User: A tryptophan sits in a loop at this site on a TerB family tellurite resistance protein from Burkholderiaceae. How does my minibinder meet it?

Target: MRHYHCNSPEAAGRILAACLLSDGHLGLTELEALDRCGMERRLSLNRSRLLSIVQTLYEDLTRCGYLSWSDVCQVDPATLACLAADVHDRQLRRDIIDLCNEAVMADHSYCDREADFLRLLRDAWQLPAQ

Starting binder: PSEEAVREAHAVLFSAKIALIMNGIEPESIYPRLAPDGRFRVIINDRISLTLDEARELIRRLRARAQ

Here is the predicted structure of the unmutated complex.
């Protein structure tokens, strides 16, 4: 797993990338929603850099033994906790949660995996359930 | 096919999807198909069939355009 500096755009972007990989929500609709929600301003991260981070995370989360193609790559709770530990700033944490919510709601396909990801993220940051 | 070959094909496919998205293109479908010669192909929109090497070249060109 690549190391990023605490509160860096890359540390924040990696959490957003984990959200996008968790149920295959990476697409133009989600990226457009993130841009409209102000991702570049809020995270200091443009679309191109986010996609690079997604690709790096996919490669780090190595998949073995799959018989069929899948672009879903779930991060386990311990790994998510480690990623979340690199973001301490409360405003940055709020921005990440807002952007994750926008991405998962973009196609009206909210599922239990997305709810679990957000719950685990709030737990890692000791935030109340919403 | 070996686990290494499957992993390689899936990585190339994911990279191709990302490169297309970087250029504003979301394919209707992109998936691997095992050809009779035992090598994977990248199938785009059920019409375009690329070898892994052709897919890597496509990725290289798409990344250059996205800059």
């Amino acid at each position: 797993m690549r190391h990023y500096h605490c509160n860096s755009p890359e540390a924040a972007g990696r959490i957003l990338a984990a959200c996008l990989l968790s149920d295959g929500h990476l697409g133009l609709t989600e990226l457009e929603a993130l841009d409209r929600c102000g991702m570049e301003r809020r995270l200091s991260l443009n679309r191109s850099r986010l996609l690079s981070i997604v690709q790096t995370l996919y490669e780090d989360l190595t998949r073995c033994g799959y018989l069929s193609w899948s672009d879903v790559c779930q991060v386990d709770p311990a790994t998510l906790a480690c990623l979340a530990a690199d973001v301490h700033d409360r405003q940055l944490r709020r921005d990440i949660i807002d952007l994750c919510n926008e991405a998962v709601m973009a196609d009206h396909s909210y599922c239990d995996r997305e709810a679990d990801f957000l719950r685990l993220l709030r737990d890692a940051w000791q935030l109340p359930a919403q | 096919p070996s686990e290494e070959a499957v992993r390689e094909a899936h990585a190339v496919l994911f990279s191709a999807k990302i490169a297309l998205i970087m250029n504003g293109i979301e394919p209707e479908s992109i998936y691997p198909r095992l050809a009779p010669d035992g090598r994977f192909r990248v199938i785009i929109n059920d019409r375009i069939s690329l070898t892994l090497d052709e897919a890597r070249e496509l990725i290289r060109r798409l990344r250059a355009r996205a800059q």

Reply: The structures and outcomes here come from a structural model, so they are plausible predictions that no measurement has confirmed. That tryptophan, target W69, touches H10, L13 and F14 of the binder's first helix, plus its first strand. Each trial is compared with the reference, the best design so far.

User: What does A35→G do in the binder's first strand, where alanine has no lasting target contact?

Reply: Predicted stability is about the same. Glycine makes no lasting contact either, so the position appears to lie outside the interface.

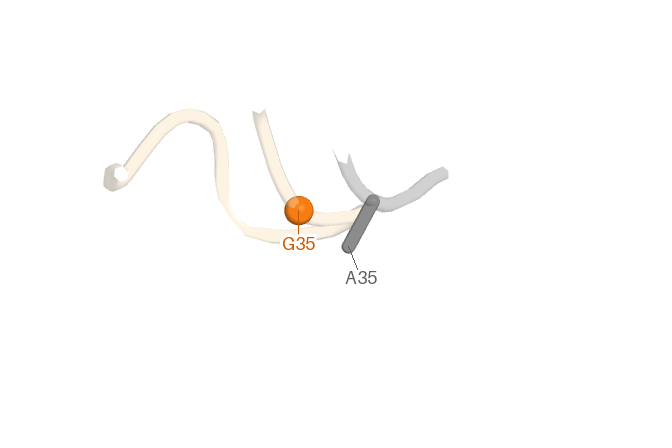
A35→G, with old side chains gray, new ones orange and target residues blue, though none is near enough to appear here. In every panel, a dashed line is a polar contact in that particular model; only those that persist from model to model count as bonds in the text.

User: Binder R7, in the first helix, hydrogen-bonds to the backbone of target R63. What about R7→S?

Reply: The trial comes out neutral. Serine only grazes target T62 and R63, while binder H10 picks up target S68.

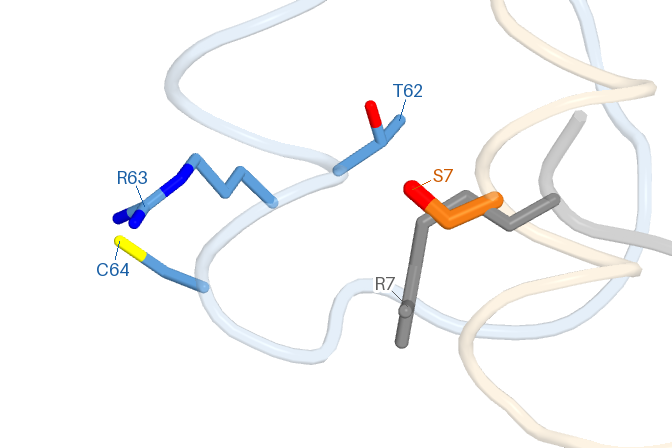
R7→S beside target T62, R63 and C64.

User: Binder loop residue E26 rests against target G27 and L28, hydrogen-bonding to the L28 backbone. And E26→L?

Reply: It is predicted to destabilize the complex. No reliable pose emerges, so contacts cannot explain it, though leucine's side chain cannot hydrogen-bond.

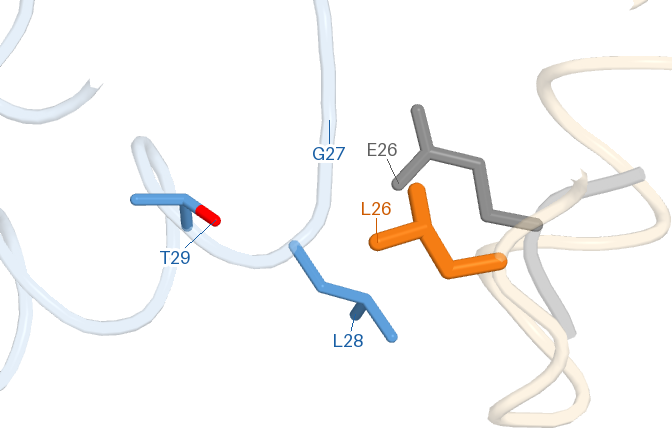
E26→L beside target G27, L28 and T29.

User: What if R7→V replaces the arginine bonded to target R63?

Reply: Little changes in the prediction. Valine holds no lasting target contact, suggesting that bond is dispensable.

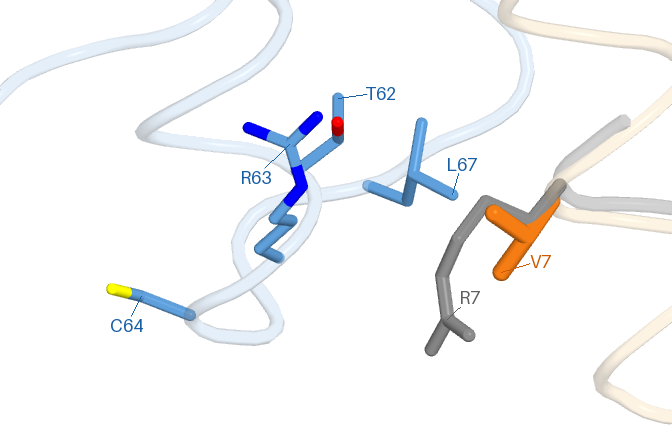
R7→V with target T62, R63, C64 and L67.

User: How does E26→M fare, where glutamate meets target G27 and L28?

Reply: Methionine is predicted to destabilize the complex, again leaving the pose uncertain. A flexible, nonpolar chain apparently cannot stand in for glutamate.

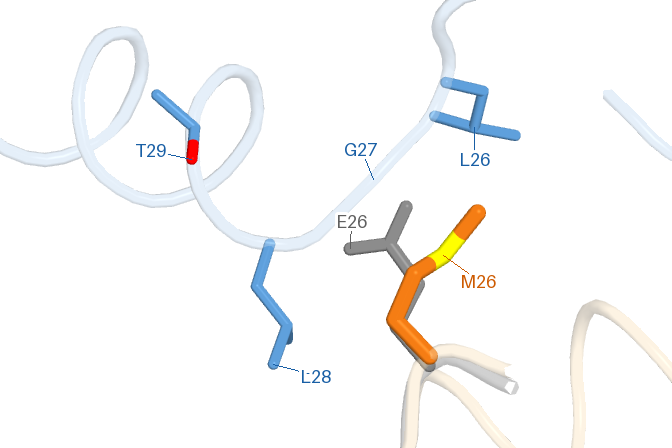
E26→M near target L26 through T29.

User: And R7→M, at the contact with the target's R63 backbone?

Reply: Modelled stability stays level. Methionine merely brushes target T62, and the starting design remains the reference.

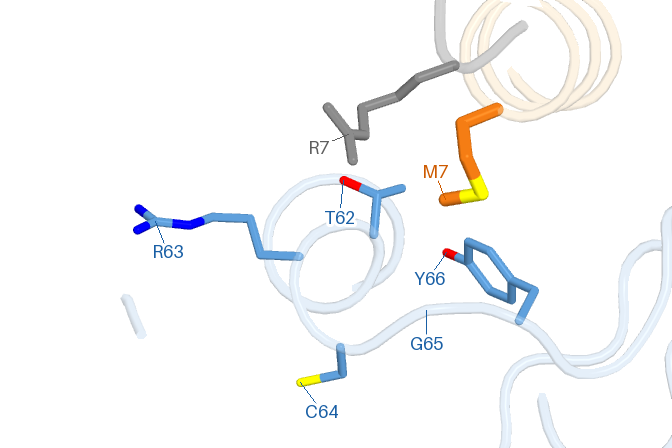
R7→M alongside target T62 through Y66.

User: Binder I21, in the first helix, touches target L26. What does I21→L do?

Reply: It is predicted to stabilize the complex greatly, and becomes the reference. Leucine keeps target L26 and also reaches G27, L28 and L51. Moving the branch farther from the backbone probably fits this hydrophobic patch better, and leucine also favors helices.

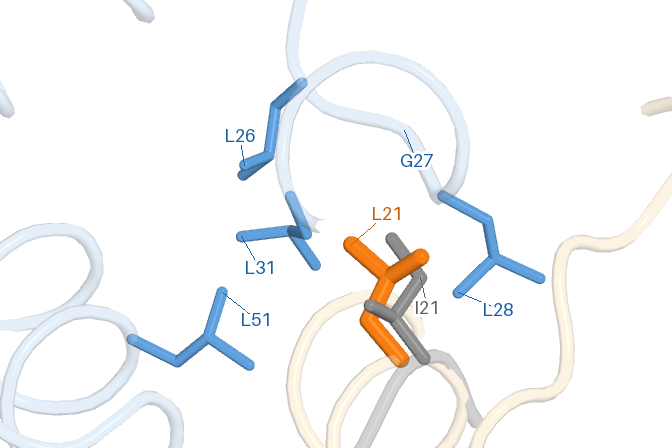
I21→L among target L26, G27, L28, L31 and L51.

User: On that reference, what about E26→Y, replacing the glutamate bonded to the target's L28 backbone?

Reply: This is predicted to destabilize the complex severely. Tyrosine touches target L28 and hydrogen-bonds to target R47, and binder K17 gains a bond to the target's G24 backbone. However, the L28 backbone bond disappears, binder L21 loses target G27 and L28, and binder L13 loses target W69. The ring may displace the neighboring packing.

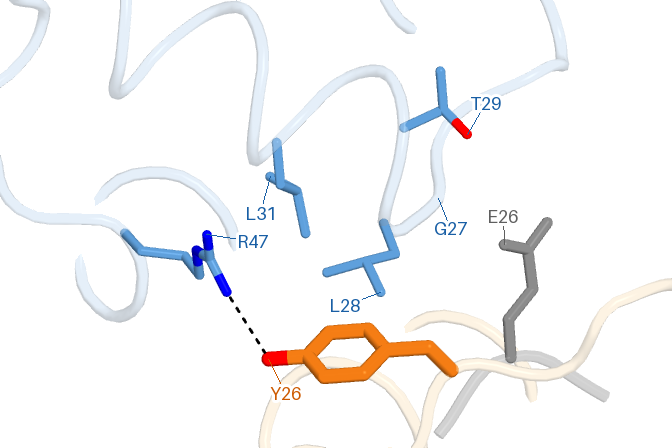
E26→Y with target G27, L28, T29, L31 and R47.

User: Binder S15, midway along the first helix, hydrogen-bonds to target Q55. What follows from S15→D?

Reply: Aspartate is predicted to destabilize the complex. It still bonds to Q55 and lies against it, but sits near target E59, so repulsion between negative charges is the likely cost.

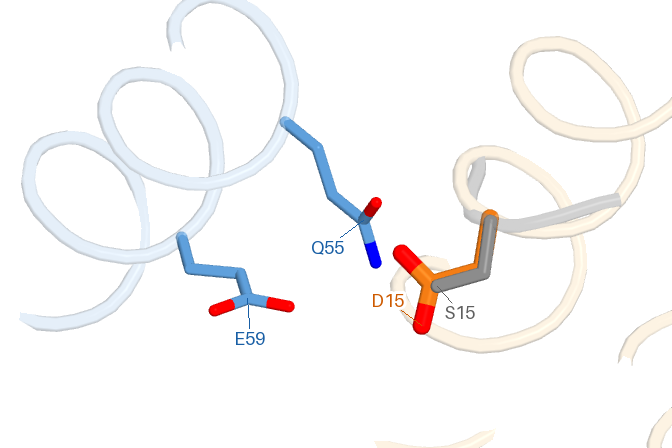
S15→D beside target Q55 and E59.

User: And S15→A, at that same contact with target Q55?

Reply: The substitution is predicted to stabilize the complex, and joins I21→L in the reference. Alanine scarcely reaches Q55. Its preference for helices may outweigh the lost hydrogen bond, and it brings no charge near target E59.

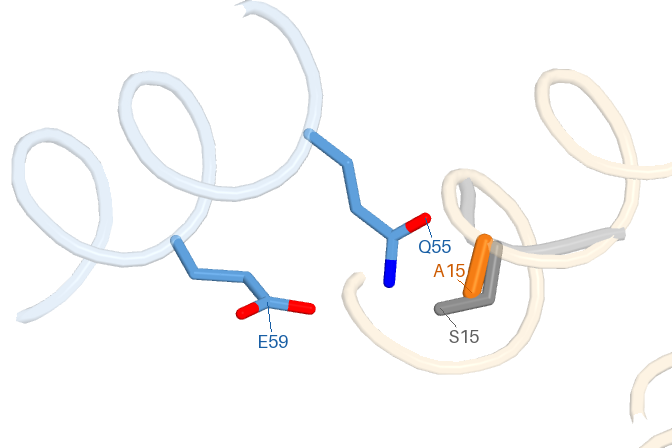
S15→A beside target Q55 and E59.

User: Binder F14 nestles among target L21, V54, Q55, Y58, W69 and D71. How does F14→V do?

Reply: It is predicted to destabilize the complex. Valine retains only Y58, probably being too small for the pocket. Binder R7 gains target T62 and binder I18 trades target Q55 for V54, but binder K17 loses its salt bridge to target D71, and binder L13 leaves target W69.

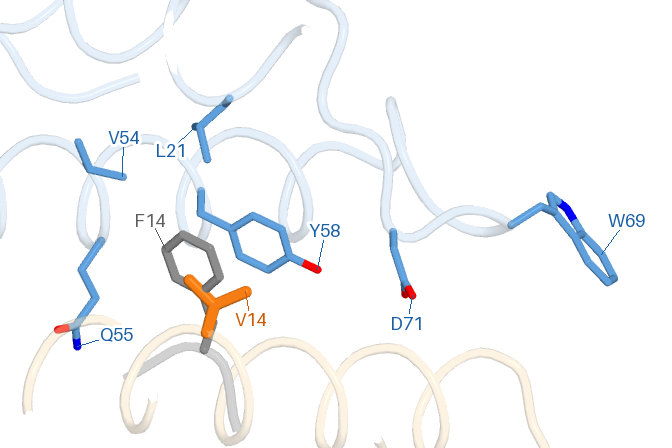
F14→V among target L21, V54, Q55, Y58, W69 and D71.

User: Binder E3, early in the first helix, has no persistent target partner. What about E3→Y?

Reply: The prediction is essentially unchanged. Tyrosine meets target L67, a contact perhaps too peripheral to matter.

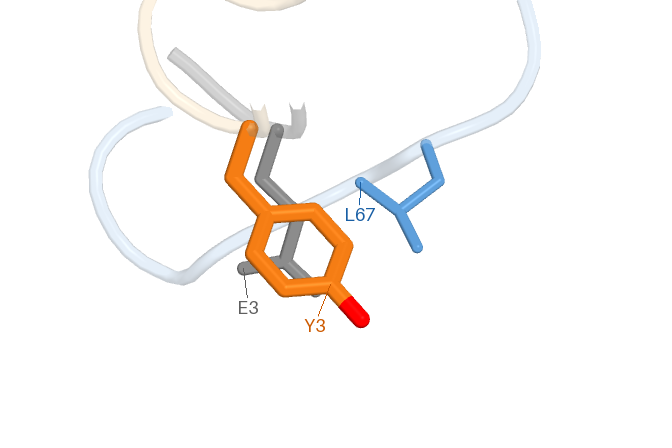
E3→Y near target L67.

User: Binder H10 lies against target S68 and W69 in the reference. What does H10→I bring?

Reply: No appreciable change is expected, so histidine stays. Isoleucine keeps both partners and adds target Y58 and L67, while binder E3 also meets L67. The wider contact does not explain the neutral result.

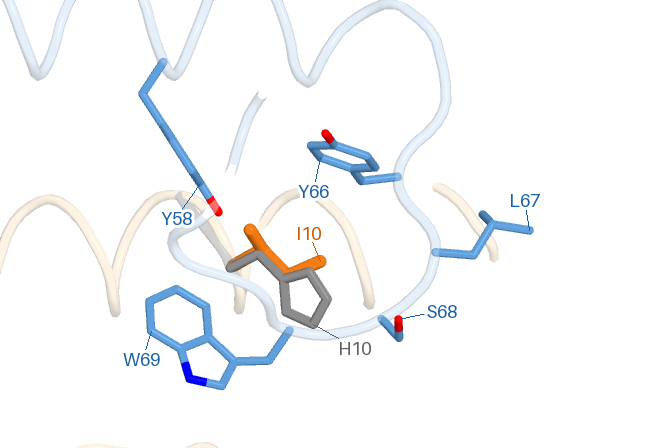
H10→I with target Y58 and Y66 through W69.

User: And E3→Q, where the reference's glutamate holds no steady contact?

Reply: It roughly ties with the reference. Glutamine touches and hydrogen-bonds to target Y66, but a bond at the rim may simply replace one to water.

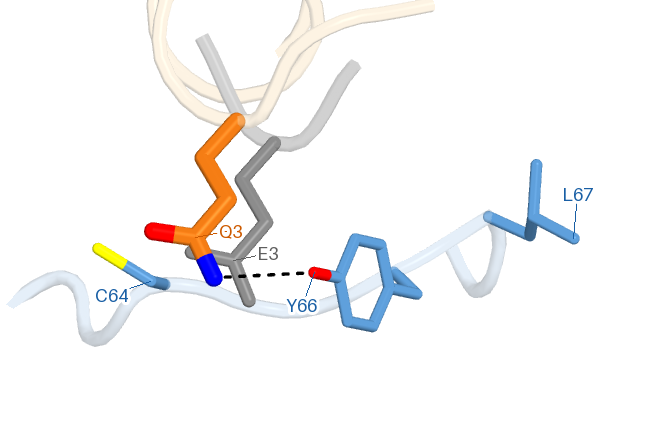
E3→Q near target C64, Y66 and L67.

User: Binder L21 now contacts target L26, G27, L28, L31 and L51. What happens with L21→Y?

Reply: Tyrosine is predicted to destabilize the complex sharply. It hydrogen-bonds to the target's L26 backbone and keeps those partners except L31. Binder K17 loses its own bond to that backbone, and binder E26 loses target G27. The ring is probably too bulky and polar here.

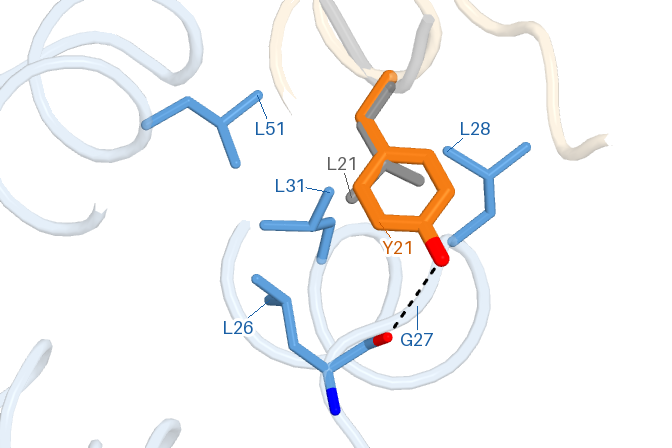
L21→Y among target L26, G27, L28, L31 and L51.

User: Binder A11, in the first helix, makes no lasting target contact. What about A11→L?

Reply: Leucine is predicted to stabilize the complex and is carried forward. It reaches target Y58, E59 and T62, likely filling space that alanine leaves empty. Binder R7 also settles against T62, although binder L13 loses target W69.

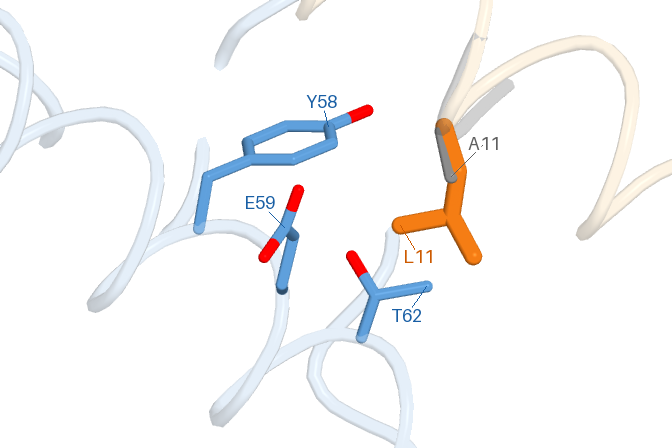
A11→L beside target Y58, E59 and T62.

User: Which design ranks best overall?

Reply: Relative to the start, A11→L + S15→A + I21→L is predicted to stabilize the complex greatly, with a confidently modelled interface.

Final binder: PSEEAVREAHLVLFAAKIALLMNGIEPESIYPRLAPDGRFRVIINDRISLTLDEARELIRRLRARAQ

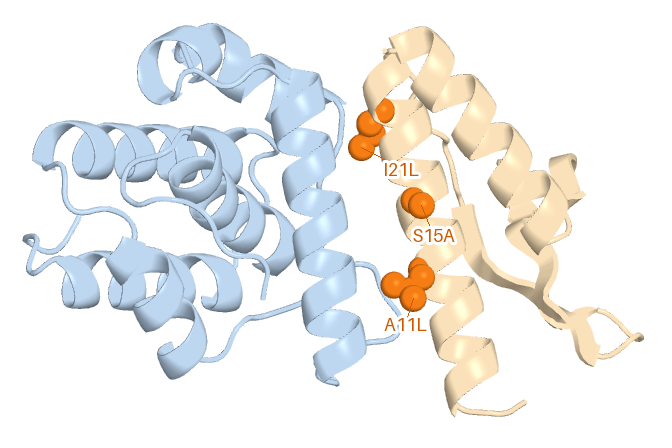
The final complex, with the target pale blue, the binder pale orange and side chains differing from the start as orange spheres.

User: What does this target want from a binder?

Reply: The predictions favor a helix with well-fitted hydrophobic side chains: leucine at binder position 11 against target Y58 and T62, phenylalanine at 14 in the pocket by target V54 and Y58, and leucine at 21 among the target's leucines. Binder I18 and M22 extend that face over target L51, and binder K17 pairs with target D71, though none of these three is varied.

They also favor small, uncharged alanine at binder position 15 and glutamate at 26, bonded to the target's L28 backbone. They disfavor valine at 14, negative charge at 15, tyrosine at 21, and leucine, methionine or tyrosine at 26. The substitutions tried at binder positions 3, 7, 10 and 35 make little predicted difference, even when they add contacts.